The target is a phage protein.

Target sequence: MTQAERIREYYREHPAASYDEVAEVVGTTNSNVRANLAKDIKAGRCVRLEDKSYDYSPYYNHTQALTELVDWKNDNRREWVDMLTRAAEKETDSNVMRLLIKEANKLMKEVTK

Starting nanobody, numbered sequentially along the chain: EVQLVESGGGVVQPGGSLRLSCAASGFTFPPDSTYWYRQAAGIERELIARIFYDGFANYVDSVKGRFTISRDNSENTMYLQMNSLRAEDTGLYYCAALGFNLGGLGWIQYWGQGTLVTVSS

Predicted complex (target, then binder):
């Protein structure tokens, strides 16, 4: 188990643990615990709550919430692509048609596999 | 709009039991975590119990063995079963939930209004 995963597991059990407590238990420094938390928050794996505790549920449930988010985004992008395609099919101004297709292509590039 | 509504608070004698409910609505995705906090007069709110979407739960030491957090994902409702209540459990009990806001704000902890629990002889 990596040091980063040991930090996450400890916060899973002890969401309000001090940085010094975690550093002692994991065998690292206070600054390394803080650096790992900062990386995980930036990546969306962890949230610092108003009570200053840390919630790693996005990391442990990421397949549920993040997968649903990705699927929802892709479904909406596909629907928007369909709407833009239908508008382009009805468009008689070639410049407007080109812009509609350009926007549809941008959305298609955002669809995540 | 996201809403959390607590219910089940009331007046109970020491040693008694109460069951709190938290009904959630308006979330685009089910909350990742749901929490119970309590606030006694003159004290900051404290997290007392938390449950993840997958059912993993933890508790502060002062309520372990007496309180049980659970959730019903089909009804989007969380519960706190409180047994062996003591005078020091008196306070305002808040439901909270961690949700993802697609409007570009990211992860947000949403709060209910609270339900009052009074333990008195």
């Amino acid at each position: 188990m990596t040091q980063a995963e040991r930090i996450r597991e400890y916060y899973r059990e002890h969401p309000a643990a001090s940085y010094d407590e975690v550093a002692e238990v994991v065998g690292t420094t206070n600054s390394n615990v803080r650096a790992n938390l900062a990386k995980d928050i930036k990546a969306g794996r962890c949230v610092r709550l108003e009570d200053k505790s840390y919630d790693y549920s996005p990391y442990y449930n990421h397949t549920q919430a993040l997968t649903e988010l990705v699927d929802w985004k892709n479904d909406n992008r596909r629907e928007w692509v369909d709407m833009l395609t239908r508008a382009a099919e009805k468009e008689t101004d070639s410049n407007v048609m080109r812009l509609l297709i350009k926007e549809a292509n941008k959305l298609m590039k955002e669809v995540t596999k | 709009e996201v809403q959390l509504v607590e219910s089940g608070g009331g007046v109970v004698q020491p040693g008694g039991s109460l069951r709190l409910s938290c009904a959630a609505s308006g979330f685009t995705f089910p909350p990742d975590s749901t929490y119970w906090y309590r606030q006694a007069a003159g004290i900051e709110r404290e997290l007392i119990a938390r449950i993840f979407y997958d059912g993993f739960a933890n508790y502060v030491d002062s309520v372990k063995g007496r309180f049980t957090i659970s959730r019903d994902n089909s009804e989007n409702t969380m519960y706190l079963q409180m047994n062996s209540l003591r005078a020091e459990d008196t306070g305002l009990y808040y439901c909270a939930a961690l949700g993802f806001n697609l409007g570009g704000l990211g992860w947000i902890q949403y709060w209910g209004q609270g339900t009052l629990v009074t333990v008195s002889s």

All structures and binding outcomes here are computed rather than measured, and may be mistaken.

The first candidate edits the starting nanobody, the initial reference, with Y to F at position 53 and F to W at position 100. Predicted binding is down. Y53 grazes target N61, and F100 lies against target L69. The candidate has no reliable pose, so the effects of the lost hydroxyl and the larger ring remain unresolved.

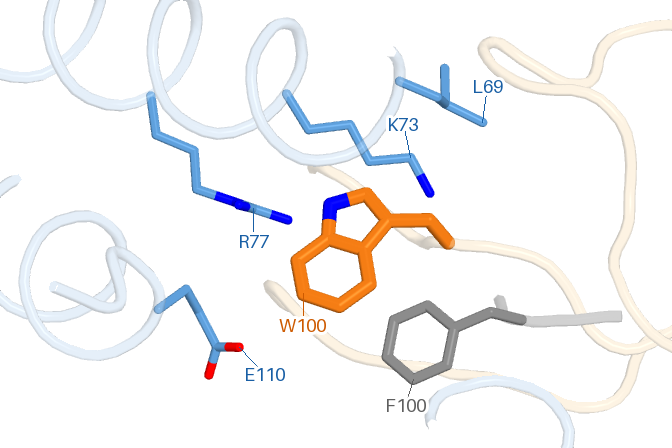
F to W at position 100 near target L69 and K73, with the old side chain gray, the new one orange and target residues blue. These views use one predicted model apiece and draw its polar contacts as dashes; the description keeps to bonds found in a majority of the models.

With F to W at position 29, F to M at 56 and F to L at 100, modelled binding is greatly diminished. F29 has no stable contact here, whereas F56 rests on target R12 and E13, and F100 on target L69. Losing two contacting rings may explain why no dependable pose emerges.

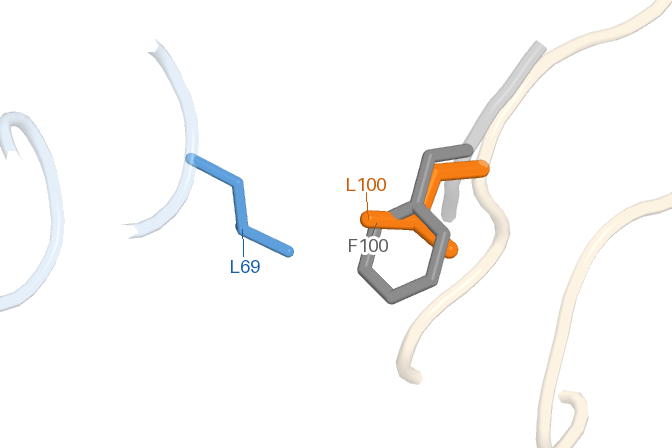
F to L at position 100 near target L69, overlaid on the reference pose.

The candidate with F to N at position 52 and D to L at 54 is predicted to perform worse than the reference. F52 contacts target R12 and S57, and D54 forms a salt bridge with that arginine. The new pose is uncertain, but removing both a ring and an acid plausibly leaves R12 poorly partnered.

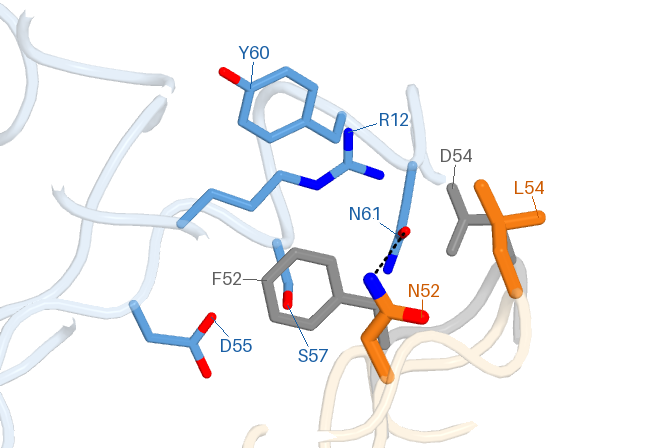
F to N at position 52 and D to L at 54, near target R12 and S57.

For P to E at position 30 and F to N at 56, binding is expected to fall sharply. P30 makes no lasting contact, so suspicion falls on exchanging the ring over target R12 and E13 for a small amide. The candidate cannot be placed reliably.

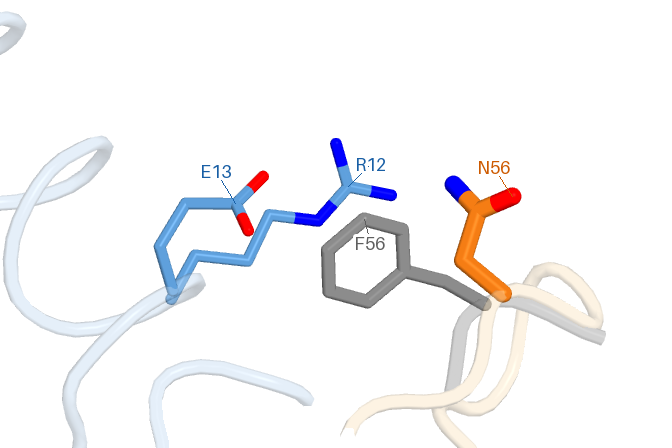
F to N at position 56 near target R12 and E13, overlaid on the reference pose.

F to R at position 56 alone yields a binder predicted to grip far less firmly, with no settled pose. This isolates the importance of F56. Arginine removes the aromatic face from target R12 and E13, and its charge may repel R12.

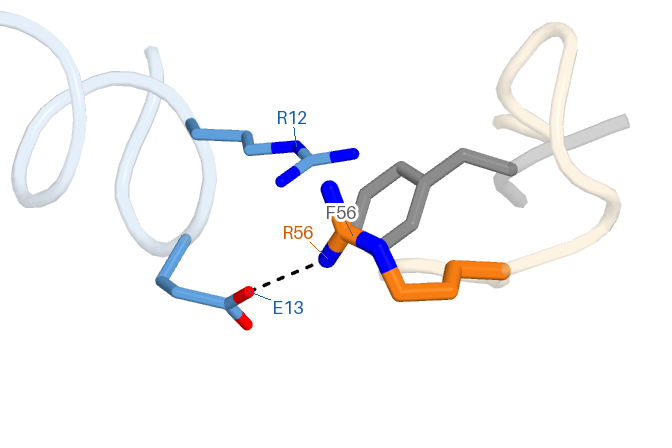
F to R at position 56, near target R12 and E13.

For W to Y at position 107, predicted binding is up, and this candidate becomes the reference. The smaller CDR3 ring still meets target V47 and P58. In CDR2, F52 gains contact with target Y60 and Y53 settles against target N61, although R50 loses its hydrogen bond to the backbone of target Y54. The benefit may come from a reseating of the interface.

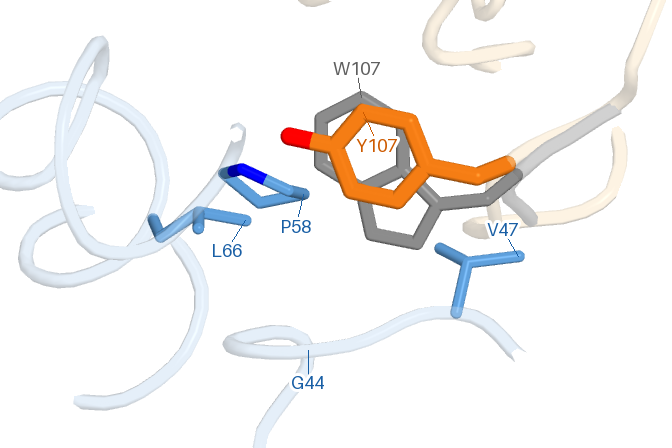
W to Y at position 107 near target V47 and P58, with the old binder overlaid on the new pose.

With Y to I at position 53, N to S at 58 and Q to L at 109, modelled binding is diminished. I53 and L109 keep their respective contacts with target N61 and L49. The shorter S58, however, lacks the hydrogen bond N58 makes to the backbone of target R12, and binder L98 leaves target P58. Either loss could contribute.

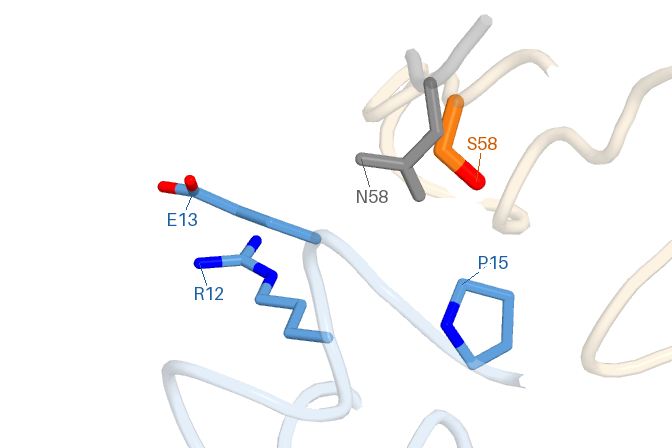
N to S at position 58, near target R12, E13 and P15.

The candidate with D to Y at position 32 and D to K at 54 is predicted to perform far worse and has no trustworthy pose. Tyrosine may be too bulky where D32 meets target S57 and P58, while lysine replaces the salt bridge to target R12 with likely repulsion.

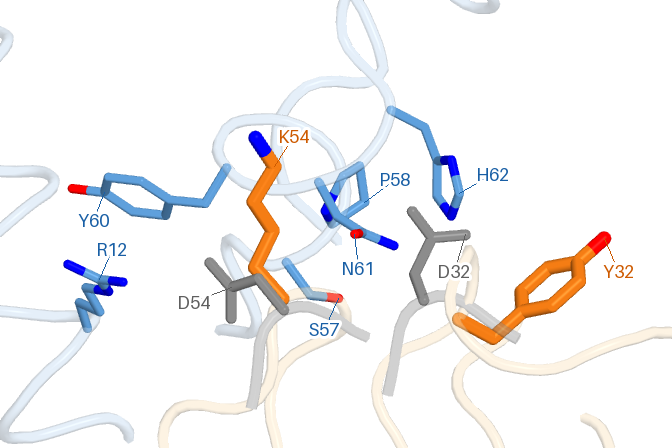
D to Y at position 32 and D to K at 54 near target R12, S57 and P58, overlaid on the reference pose.

For D to E at position 54, L to P at 98 and Y to R at 107, binding is expected to fall steeply. Glutamate retains the charge that pairs with target R12, but L98 and Y107 both cover the nonpolar target residues V47 and P58. Proline could distort CDR3, and arginine suits that surface poorly, though no reliable pose supports either explanation.

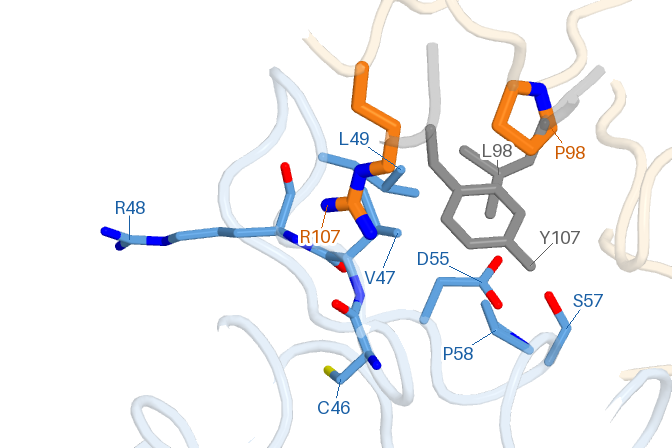
L to P at position 98 and Y to R at 107 near target V47 and P58, overlaid on the reference pose.

S to R at position 33 with L to D at 105 yields a much weaker predicted grip and no clear pose. S33 hydrogen-bonds to target D55 and S57, whereas L105 has no stable contact in this reference. Arginine probably cannot fit where the small hydroxyl sits.

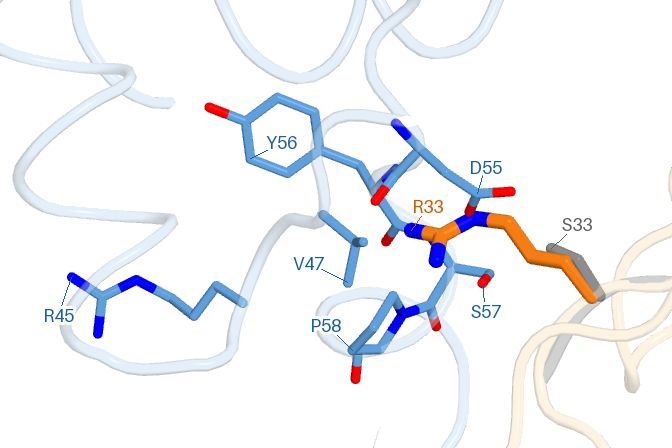
S to R at position 33 near target D55 and S57, overlaid on the reference pose.

For D to P at position 32 and Y to L at 53, predicted binding is up, and both edits carry forward. P32 keeps the contacts with target S57 and P58, and L53 keeps target N61. Binder D54 and W111 gain packing against target N61 and E50, respectively, while binder S33, Y37 and L98 each lose an interaction. Proline may stiffen CDR1, but the contacts offer no clear explanation.

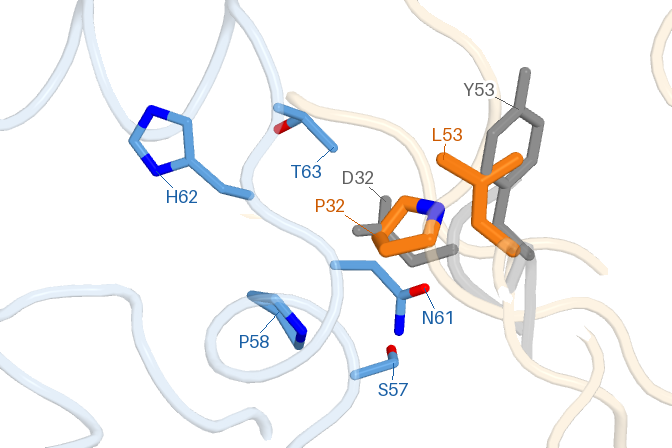
D to P at position 32 and Y to L at 53, near target S57, P58 and N61.

With F to E at position 52 and N to P at 101, modelled binding is enhanced, giving a new reference. F52 lies against target R12, Y56, S57 and Y60. E52 keeps S57, forms a salt bridge with R12 and hydrogen-bonds to target N61, apparently outweighing the like charge of nearby target D55. Neither residue at 101 makes steady contact here, though proline could shape CDR3.

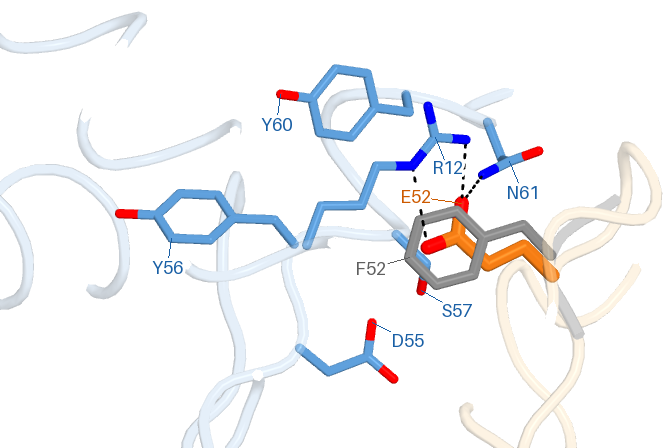
F to E at position 52, near target R12, D55, S57 and N61.

The candidate with A to T at position 57, N to Y at 58 and G to R at 106 is predicted to perform better and becomes the reference. Y58, like N58, rests on target P15, while positions 57 and 106 remain without steady contacts. In CDR3, the L102 backbone now hydrogen-bonds to target K73, and L105 reaches target K73 and R77, although framework W111 leaves target E50. A loop rearrangement seems likely, but no single edit can be credited.

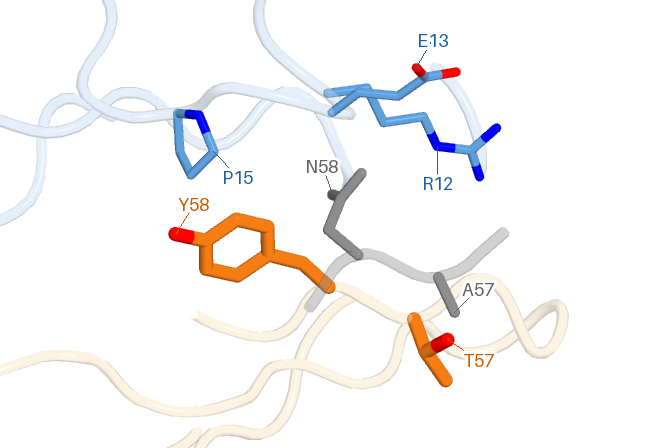
A to T at position 57 and N to Y at 58, near target R12, E13 and P15.

For F to I at position 29 and E to H at 52, binding is expected to fall. F29 now touches target A65, L66 and L69, and isoleucine misses L69. Histidine keeps target S57 but forfeits the bonds to R12 and N61, a plausible cost. Binder L105 also withdraws from target K73 and R77.

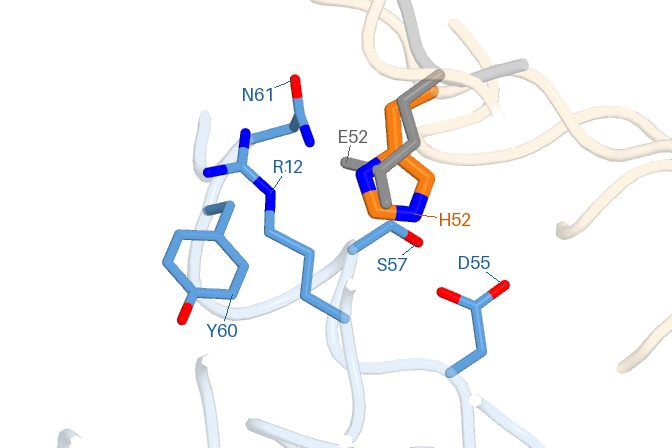
E to H at position 52, near target R12, S57 and N61.

E to F at position 52 with L to Y at 53 yields a binder predicted to grip far less firmly, although both are starting residues. Y53 still meets target N61, but F52 touches only target S57, and binder F29 slips off target L66 and L69. Losing the glutamate's bonds again appears costly, perhaps compounded by the bulk of adjacent rings.

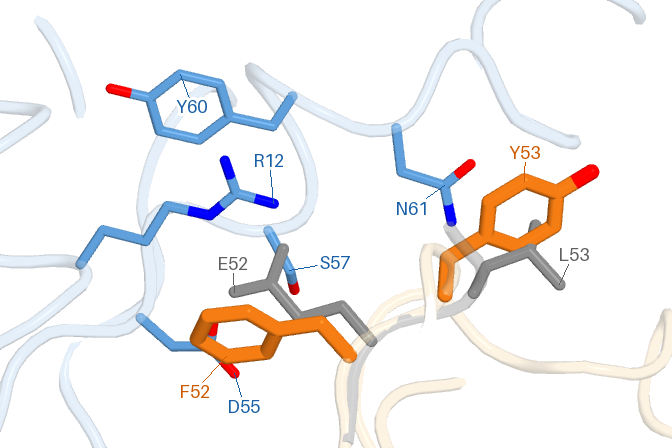
E to F at position 52 and L to Y at 53, near target R12, S57 and N61.

For F to L at position 29, predicted binding is about flat, and the reference stays. Leucine covers the same target A65, L66 and L69, suggesting that aromaticity is dispensable here. Binder L105 loses contact with target E110 at no evident cost.

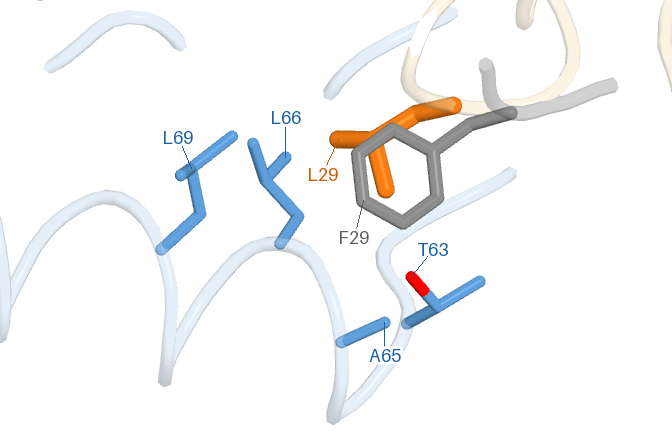
F to L at position 29, near target A65, L66 and L69.

The best design carries P32, E52, L53, T57, Y58, P101, R106 and Y107. Its interface is confidently modelled, and it is predicted to bind far better than the start.

Final sequence: EVQLVESGGGVVQPGGSLRLSCAASGFTFPPPSTYWYRQAAGIERELIARIELDGFTYYVDSVKGRFTISRDNSENTMYLQMNSLRAEDTGLYYCAALGFPLGGLRYIQYWGQGTLVTVSS

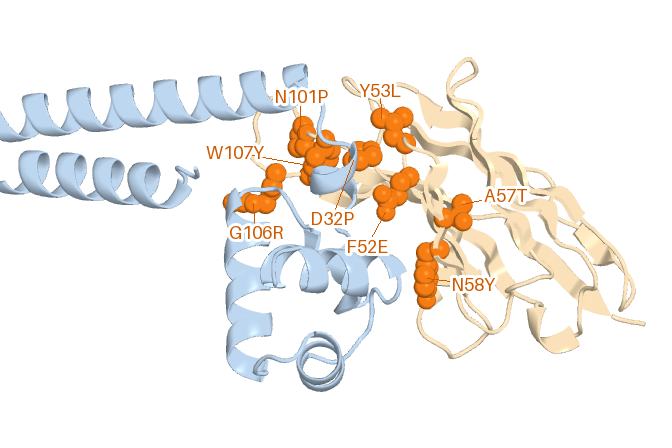
The final complex, with the target pale blue, the binder pale orange and side chains that differ from the start as orange spheres.

The predictions favor surrounding target R12 with acids at binder positions 52 and 54 and phenylalanine at 56, while binder R50 hydrogen-bonds to its backbone. Hydroxyls on the small S33 and on Y35 partner target D55. Largely nonpolar side chains carry much of the rest: P32, L98 and Y107 around target P58, L53 on target N61, Y58 on target P15, and phenylalanine or leucine at 29 with F100 along the target helix from A65 to V70. The CDR3 backbone and L105 engage target K73.

Single edits support tyrosine over tryptophan at binder position 107 and argue strongly against arginine at 56. Combined edits suggest, less directly, avoiding other nonaromatic residues at 56, loss of either acid beside target R12, bulky residues at 32 or 33, and proline at 98 together with arginine at 107.